The target is NAD(P)H-nitrite reductase from Halanaerobiales, possibly a single domain of it.

Target sequence: MKNNLCPQCDNLGRDINYTTVDSLVEKEIEGKKYSVCLTENCEVVYFNNLAIYETTDLRVQVWFKEDSTEDSPICYCSKLTRKEIKQAVAKGYNTVEEIREYTTKKLTGHCLTENPLGECCHQALQEEIAKQQ

Starting minibinder sequence: SAERERELRKAKLQMKYVIRQAGFSEREPETRRDLEAYERTVEAIARLPDSAEPMRKYKRAQILRVLAKAAQ

Co-folded model of the target and the binder:
């Protein structure tokens, strides 16, 4: 019934798994139902009726936020970073499979607790590779 | 301090979110008066001295919990 609008940017947020939020926020979290703000130029990451957590409240950088750096993971479970992808693309590798082989970074299946969206990183990797080309 | 200002901003955003979840419009005069009253309260709590830091955090959390119940 209620819209999950981000209180900072007013864009529609998305439901996010409690376990993901609990694993990544460096504070003891309050409440159970959270939304995630997907807006790149917004510092809010997770929010509900009791709390707002910003990029600086997480133990990891959020790869799709403007304040992330080249040290940000794009694949969090394998710790494959934007910088490593840039280096691989510079050597002529341009698929997820090639980049994982070059970097020796393989999936470990912990996306629920490692990725800020609790999701597989394959699409994020594809998008990052395209940006680096 | 920068951290105190950040916490004040988050408290104001939290009030905005809770009021919207309860189905109130920020443009309605009564809702605007309630929002302004809570913002003044949060600002007053934020101005408490550093020795009152645990009390400031506690009082702000209590206000937000009351508002969250109203949004249900």
């Amino acid at each position: 019934m209620k819209n999950n609008l981000c209180p900072q940017c007013d864009n529609l947020g998305r439901d996010i798994n409690y376990t993901t939020v609990d694993s990544l926020v460096e504070k003891e979290i309050e409440g159970k139902k959270y939304s995630v703000c997907l807006t790149e130029n917004c510092e809010v990451v997770y929010f509900n009726n009791l709390a707002i957590y910003e990029t600086t409240d997480l133990r990891v950088q959020v790869w799709f936020k403007e304040d992330s750096t080249e040290d940000s993971p794009i694949c969090y479970c394998s710790k494959l970073t934007r910088k490593e992808i840039k280096q691989a693309v510079a050597k002529g590798y341009n698929t997820v499979e090639e980049i994982r082989e070059y970097t020796t970074k393989k999936l470990t299946g912990h996306c629920l607790t490692e990725n800020p969206l609790g999701e597989c990183c394959h699409q994020a990797l594809q998008e990052e590779i395209a940006k680096q080309q | 301090s920068a951290e105190r200002e950040r916490e004040l901003r988050k408290a104001k955003l939290q009030m905005k979110y809770v009021i919207r979840q309860a189905g109130f419009s920020e443009r309605e005069p009564e809702t605007r008066r309630d929002l302004e009253a809570y913002e003044r309260t949060v600002e007053a709590i934020a101005r408490l001295p550093d020795s009152a830091e645990p009390m400031r955090k506690y009082k702000r959390a209590q206000i937000l919990r009351v508002l969250a119940k109203a949004a249900q």

All structures and outcomes described here are a structural model's predictions, plausible but unverified by experiment.

## Leucine 13 to tyrosine

The first variant changed leucine 13 to tyrosine in the binder's first helix. The starting design, the incumbent by default, had no reliable placement on the target, so Leu13 had no contacts to trust. The variant scored below it and was also left unplaced. Tyrosine's bulky ring may have suited the position less well than leucine's smaller hydrocarbon chain.

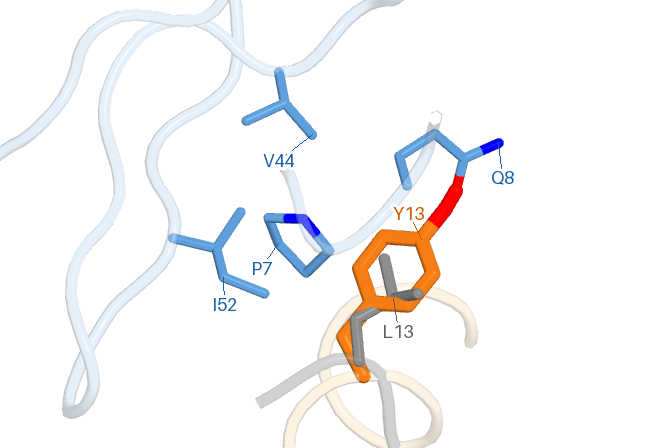
Leucine 13 to tyrosine, with the old side chain in gray, the new one in orange, and target residues Pro7, Gln8, Val44 and Ile52 in blue. Here and below, any dashes link polar atoms that lie close in one sampled model; the discussion ignores those that don't recur across predictions.

## Tyrosine 17 to isoleucine

One helical turn along, the binder went from tyrosine 17 to isoleucine, with the old ring's partners unknown. The modelled interface deteriorated, and no dependable pose appeared. Isoleucine has neither an aromatic face nor a hydroxyl, and either loss could have mattered.

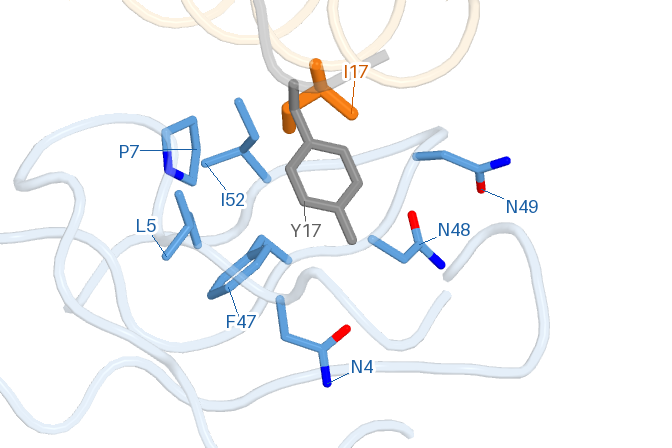
Tyrosine 17 to isoleucine, with target residues including Pro7, Phe47, Asn48 and Asn49.

## Lysine 10 to arginine

Swapping lysine 10 to arginine preserved a positive charge on the binder's first helix, at a site with no established contacts. This variant scored below the incumbent, its position still uncertain. Arginine spreads its charge over a broader, flatter tip, so charge alone was probably not all that counted.

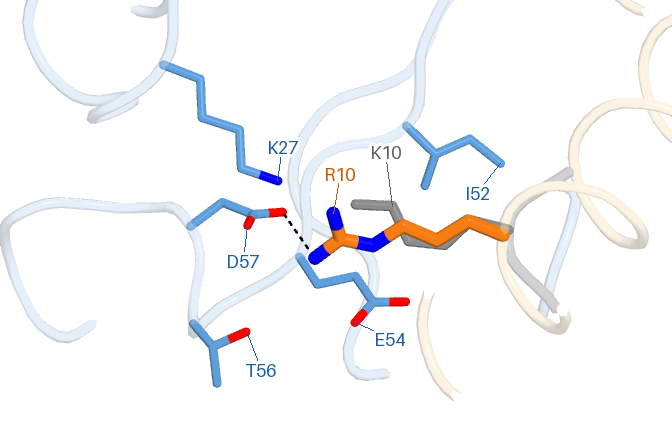
Lysine 10 to arginine, shown with the target's Lys27, Ile52, Glu54, Thr56 and Asp57.

## Glutamine 21 to lysine

Near the end of the binder's first helix, glutamine 21 to lysine replaced a neutral amide with a charged amine. What the glutamine touched was unclear. The modelled interface deteriorated, and without a settled pose there were no contacts to explain why.

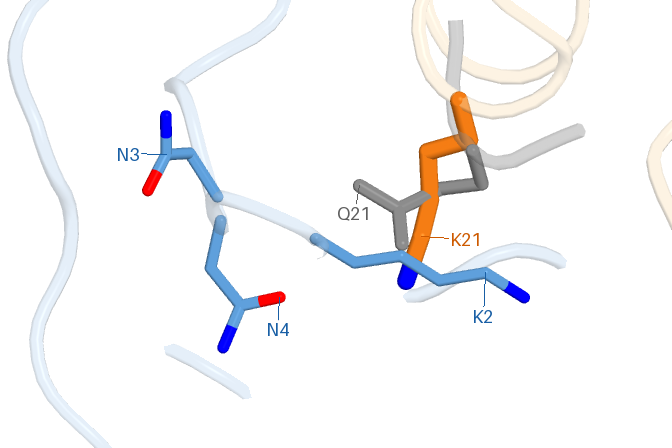
Glutamine 21 to lysine, alongside target residues Lys2, Asn3 and Asn4.

## Leucine 13 to isoleucine

Changing leucine 13 to isoleucine kept the size and greasiness of this binder residue, whose partners were still undefined. The result scored below the incumbent and found no clear docking position. Isoleucine branches closer to the backbone, which may have made it a poorer fit for the helix or for nearby packing.

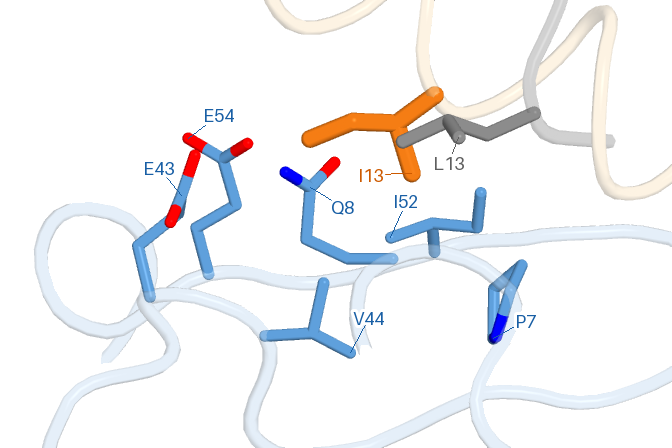
Leucine 13 to isoleucine, with target residues including Pro7, Gln8 and Ile52.

## Glutamine 21 to tyrosine

The swap of glutamine 21 to tyrosine put an aromatic ring late in the binder's first helix, where the amide had no known partner. It scored below the starting design, and the pose stayed unresolved. With lysine also losing here, a modest, neutral side chain may have been the better match.

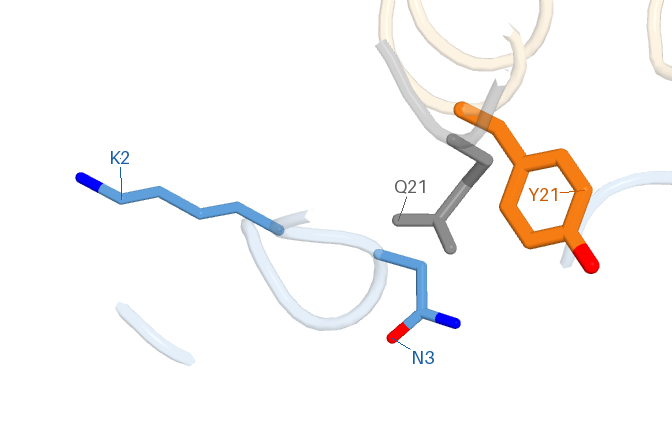
Glutamine 21 to tyrosine, drawn with Lys2 and Asn3 of the target.

## Tyrosine 17 to glutamate

This variant took tyrosine 17 to glutamate, trading a first-helix ring of uncertain role for a negative charge. The modelled interface deteriorated, with the binder's placement still in doubt. Since isoleucine had also fallen short, something particular to tyrosine seemed to be useful here.

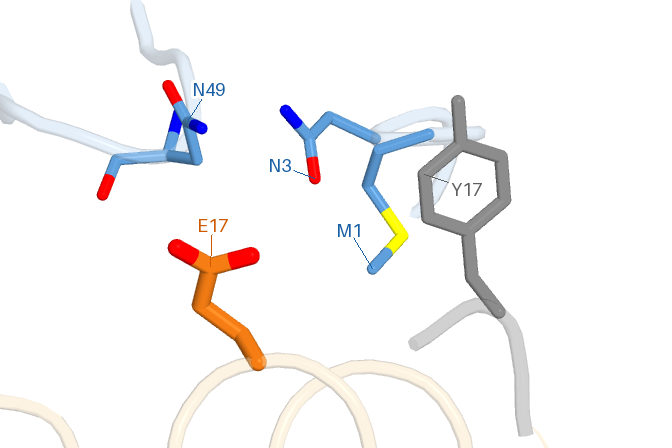
Tyrosine 17 to glutamate, with the old binder laid onto the new pose and target residues Met1, Asn3 and Asn49 shown.

## Valine 18 to threonine

Valine 18 to threonine exchanged a methyl group for a hydroxyl while barely altering the shape of this first-helix binder residue. No contacts could be assigned to the valine. The variant scored below the incumbent and likewise lacked a firm pose. Given the similar shapes, the added polarity was a plausible cause.

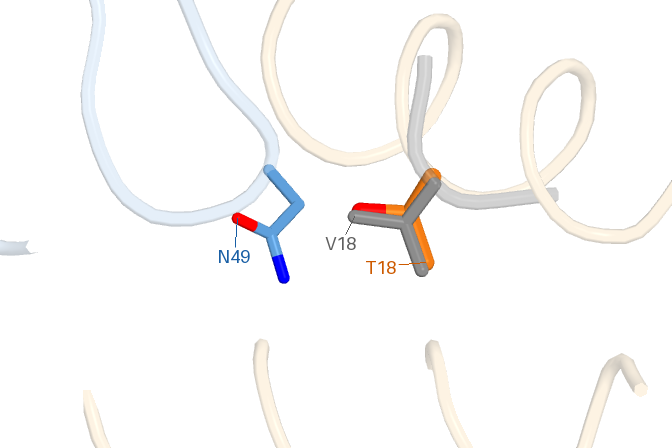
Valine 18 to threonine, together with the target's Asn49.

## Arginine 20 to proline

Late in the binder's first helix, arginine 20 to proline replaced a long, charged side chain whose contacts were undetermined. The modelled interface deteriorated, and no convincing pose emerged. Proline cannot donate the backbone hydrogen bond a helix relies on, so local distortion, the lost charge or both could have been responsible.

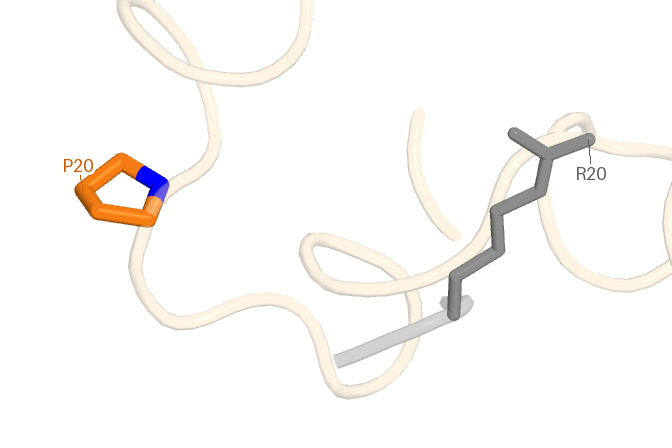
Arginine 20 to proline, with the old binder superimposed on the new pose and no target residue near enough to draw.

## Arginine 9 to asparagine

Earlier in that helix, the binder changed from arginine 9 to asparagine, with no trustworthy picture of the arginine's partners. The swap scored below the incumbent and left the docking ambiguous. Asparagine is short, uncharged and a relatively poor helix former, any of which might have contributed.

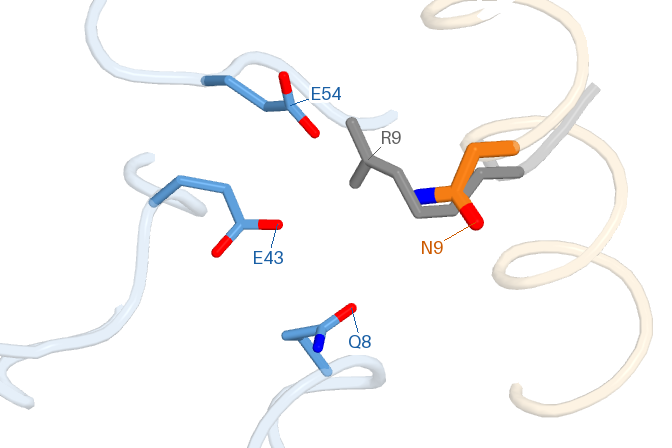
Arginine 9 to asparagine, with target residues Gln8, Glu43 and Glu54.

## Glycine 23 to leucine

In the loop after the binder's first helix, glycine 23 to leucine added a side chain where no target contact was established. The modelled interface deteriorated, again without a secure pose. Glycine can adopt backbone angles that strain other residues, and the loop may have needed that freedom.

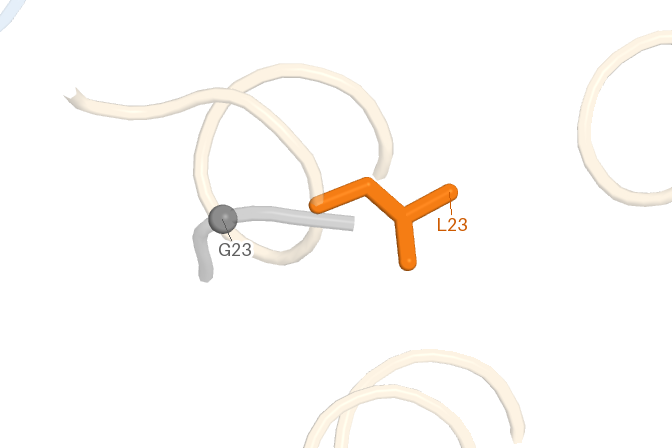
Glycine 23 to leucine, with no target residue close enough to appear.

## Arginine 20 to tyrosine

Arginine 20 to tyrosine put a neutral ring on the binder's first helix in place of a charge with no identified partner. This variant scored below the starting design, and its placement was unreliable too. Tyrosine sits in helices far more comfortably than proline, so the two results together suggested that the positive charge was worth keeping.

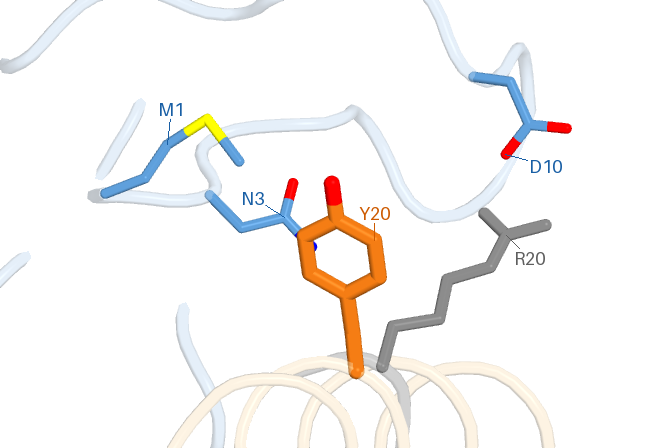
Arginine 20 to tyrosine, shown with Met1, Asn3 and Asp10 of the target.

## Glutamine 62 to methionine

In the binder's third helix, glutamine 62 to methionine replaced a polar side chain with a nonpolar one of similar length. The glutamine had no assignable target contacts. The variant scored far above the starting design and became the incumbent, carrying Met62 forward.

The binder now had a pose from which contacts could be read, yet Met62 itself made no consistent contact with the target. Its effect was therefore probably indirect. Methionine may have packed better among the binder's own helices and steadied the surface they present, although the target contacts could not confirm that.

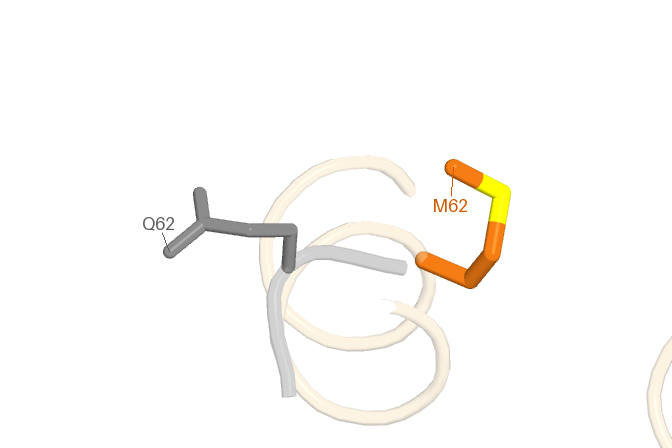
Glutamine 62 to methionine, with the old binder overlaid on the new pose and no target residue within drawing range.

## Leucine 13 to alanine

Leucine 13 to alanine shortened a first-helix side chain that, in the new incumbent, rested against the target's Pro7, Gln8 and Ile52. The modelled interface deteriorated sharply.

Ala13 only grazed the target's Pro7 and Ile52 and no longer reached Gln8. A lone methyl group was probably too small to cover this largely nonpolar patch. Tyrosine and isoleucine had also lost here in the starting design, suggesting that both leucine's size and its shape mattered.

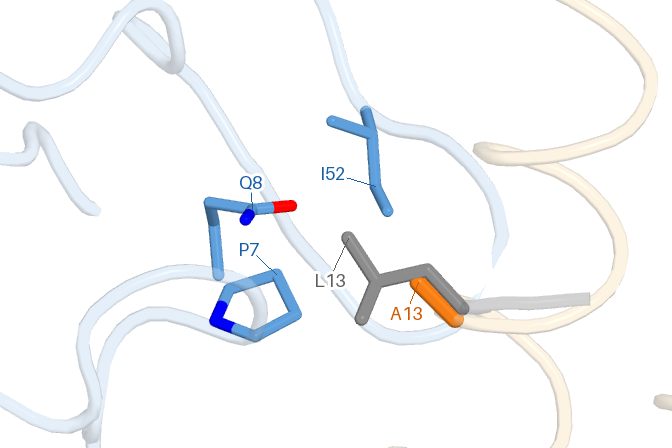
Leucine 13 to alanine, with the target's Pro7, Gln8 and Ile52.

## Tyrosine 17 to phenylalanine

Swapping tyrosine 17 to phenylalanine removed the hydroxyl from a first-helix binder ring that lay against target residues Pro7, Phe47, Asn48 and Asn49. The variant scored far below the incumbent.

Phe17 kept those same neighbours, but contacts shifted elsewhere. The binder's Lys16 gained packing against target Pro7, a hydrogen bond to that proline's backbone and a salt bridge to target Asp10. Meanwhile, the salt bridges from binder Glu7 to target Lys27 and from binder Arg60 to target Glu30 disappeared, as did the packing of binder Lys10 against target Ile52. The ring's own contacts did not explain the drop, but the hydroxyl may have helped set how the whole binder sat.

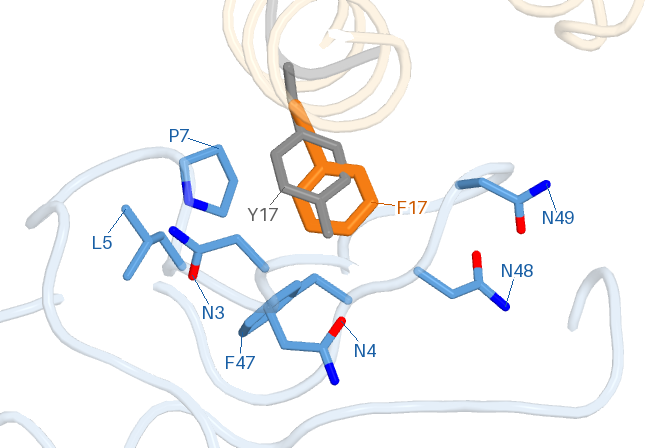
Tyrosine 17 to phenylalanine, among target residues including Pro7, Phe47, Asn48 and Asn49.

## Arginine 6 to lysine

Near the start of the binder's first helix came arginine 6 to lysine. The arginine leaned on target Glu54, formed salt bridges with Glu54 and Asp57, and hydrogen-bonded to Thr56, while sitting close to the positive charge of target Lys27. The variant scored about level with the incumbent, so Arg6 stayed.

Lys6 held on to the target's Thr56 and Asp57, but lost Glu54 and no longer crowded Lys27. Giving up an attraction while easing a repulsion may have roughly balanced out.

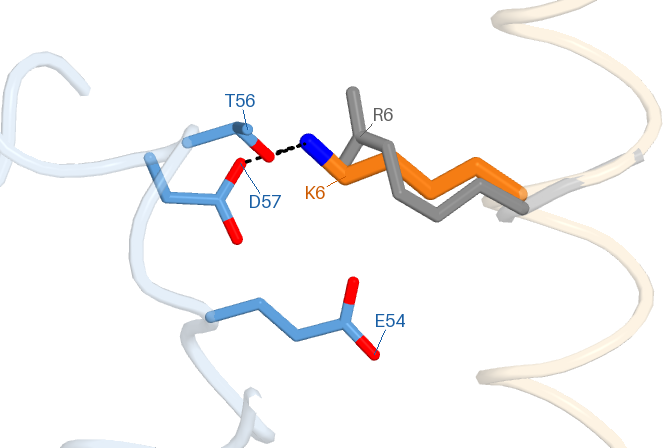
Arginine 6 to lysine, with target residues Glu54, Thr56 and Asp57.

## Arginine 20 to lysine

At the other end of that helix, arginine 20 to lysine altered a binder residue that formed a salt bridge with the target's Asp10. The modelled interface improved, and this variant became the incumbent, with Lys20 joining Met62.

Lys20 made the same salt bridge, consistent with the earlier losses for uncharged proline and tyrosine. The contacts did not reveal why lysine outdid arginine. Its shorter chain and compact charge may simply have met the aspartate more comfortably.

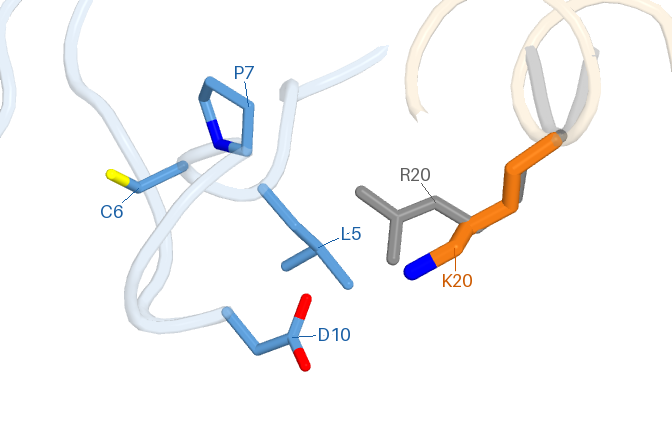
Arginine 20 to lysine, drawn with the target's Leu5, Cys6, Pro7 and Asp10.

## Methionine 55 to isoleucine

Methionine 55 to isoleucine exchanged one nonpolar side chain for another in the binder's third helix. Met55 had no persistent contact with the target. The variant scored far below the incumbent, and the binder could no longer be placed with confidence. A stiff, branched side chain may have disturbed internal packing that flexible methionine accommodated, though no direct target contact accounted for the loss.

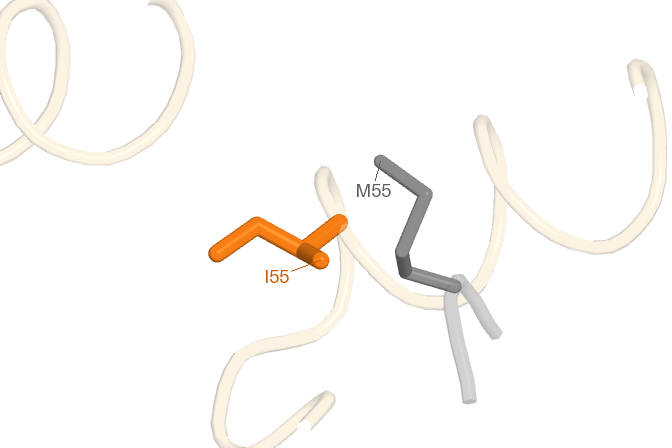
Methionine 55 to isoleucine, with the variant laid onto the earlier design's pose and no target residue near enough to show.

## What the predictions favor

The best design overall combined glutamine 62 to methionine with arginine 20 to lysine. It scored far above the start and had a confidently predicted interface.

Final sequence: SAERERELRKAKLQMKYVIKQAGFSEREPETRRDLEAYERTVEAIARLPDSAEPMRKYKRAMILRVLAKAAQ

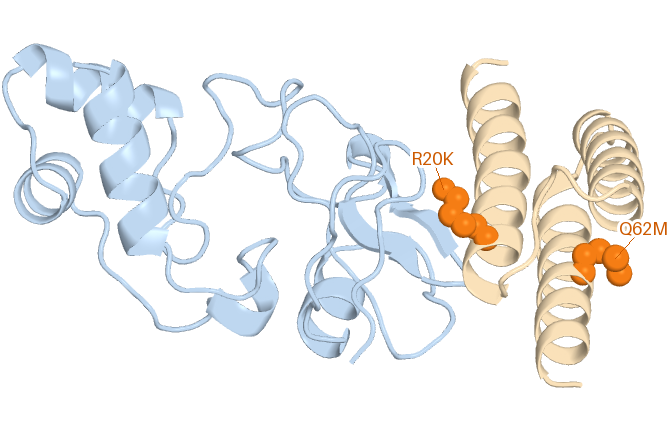
The whole final complex, with the target in pale blue, the binder in pale orange, and the changed binder side chains, Lys20 and Met62, as orange spheres.

The predictions favor a binder whose first helix carries most of the interface, with closely fitted packing at its centre. Binder Leu13 covered the target's Pro7, Gln8 and Ile52, Tyr17 lay against the target's Pro7 and Phe47, and Val18 met the target's Asn49. Every replacement tried at these positions lost ground, even the subtle ones. Beside them, binder Gln14 hydrogen-bonded to the target backbone at Asn48, Asn49, Ala51 and Ile52, which suggests keeping its amide, although no swap tested it.

Around that centre, the predictions favor positive side chains facing the target's acids. Binder Arg6 paired with target Glu54 and Asp57, Arg9 with target Glu43 and Glu54, Lys10 with target Asp57, and Lys20 with target Asp10. Lysine was preferred to arginine at binder positions 10 and 20, while either served at 6. Binder Glu7 supplied the opposite charge for target Lys27. From the third helix, Arg56 and Arg60 reached the target's Glu30, and Ile63 rested on its Leu50.

Away from direct contact, the predictions favor methionine at binder positions 55 and 62, probably to support the fold, along with the original Gln21 and Gly23. They argue against reshaping Leu13, stripping Tyr17 of its ring or hydroxyl, making position 18 polar, removing the charge at 9 or 20, or treating a residue as free to change just because it does not touch the target.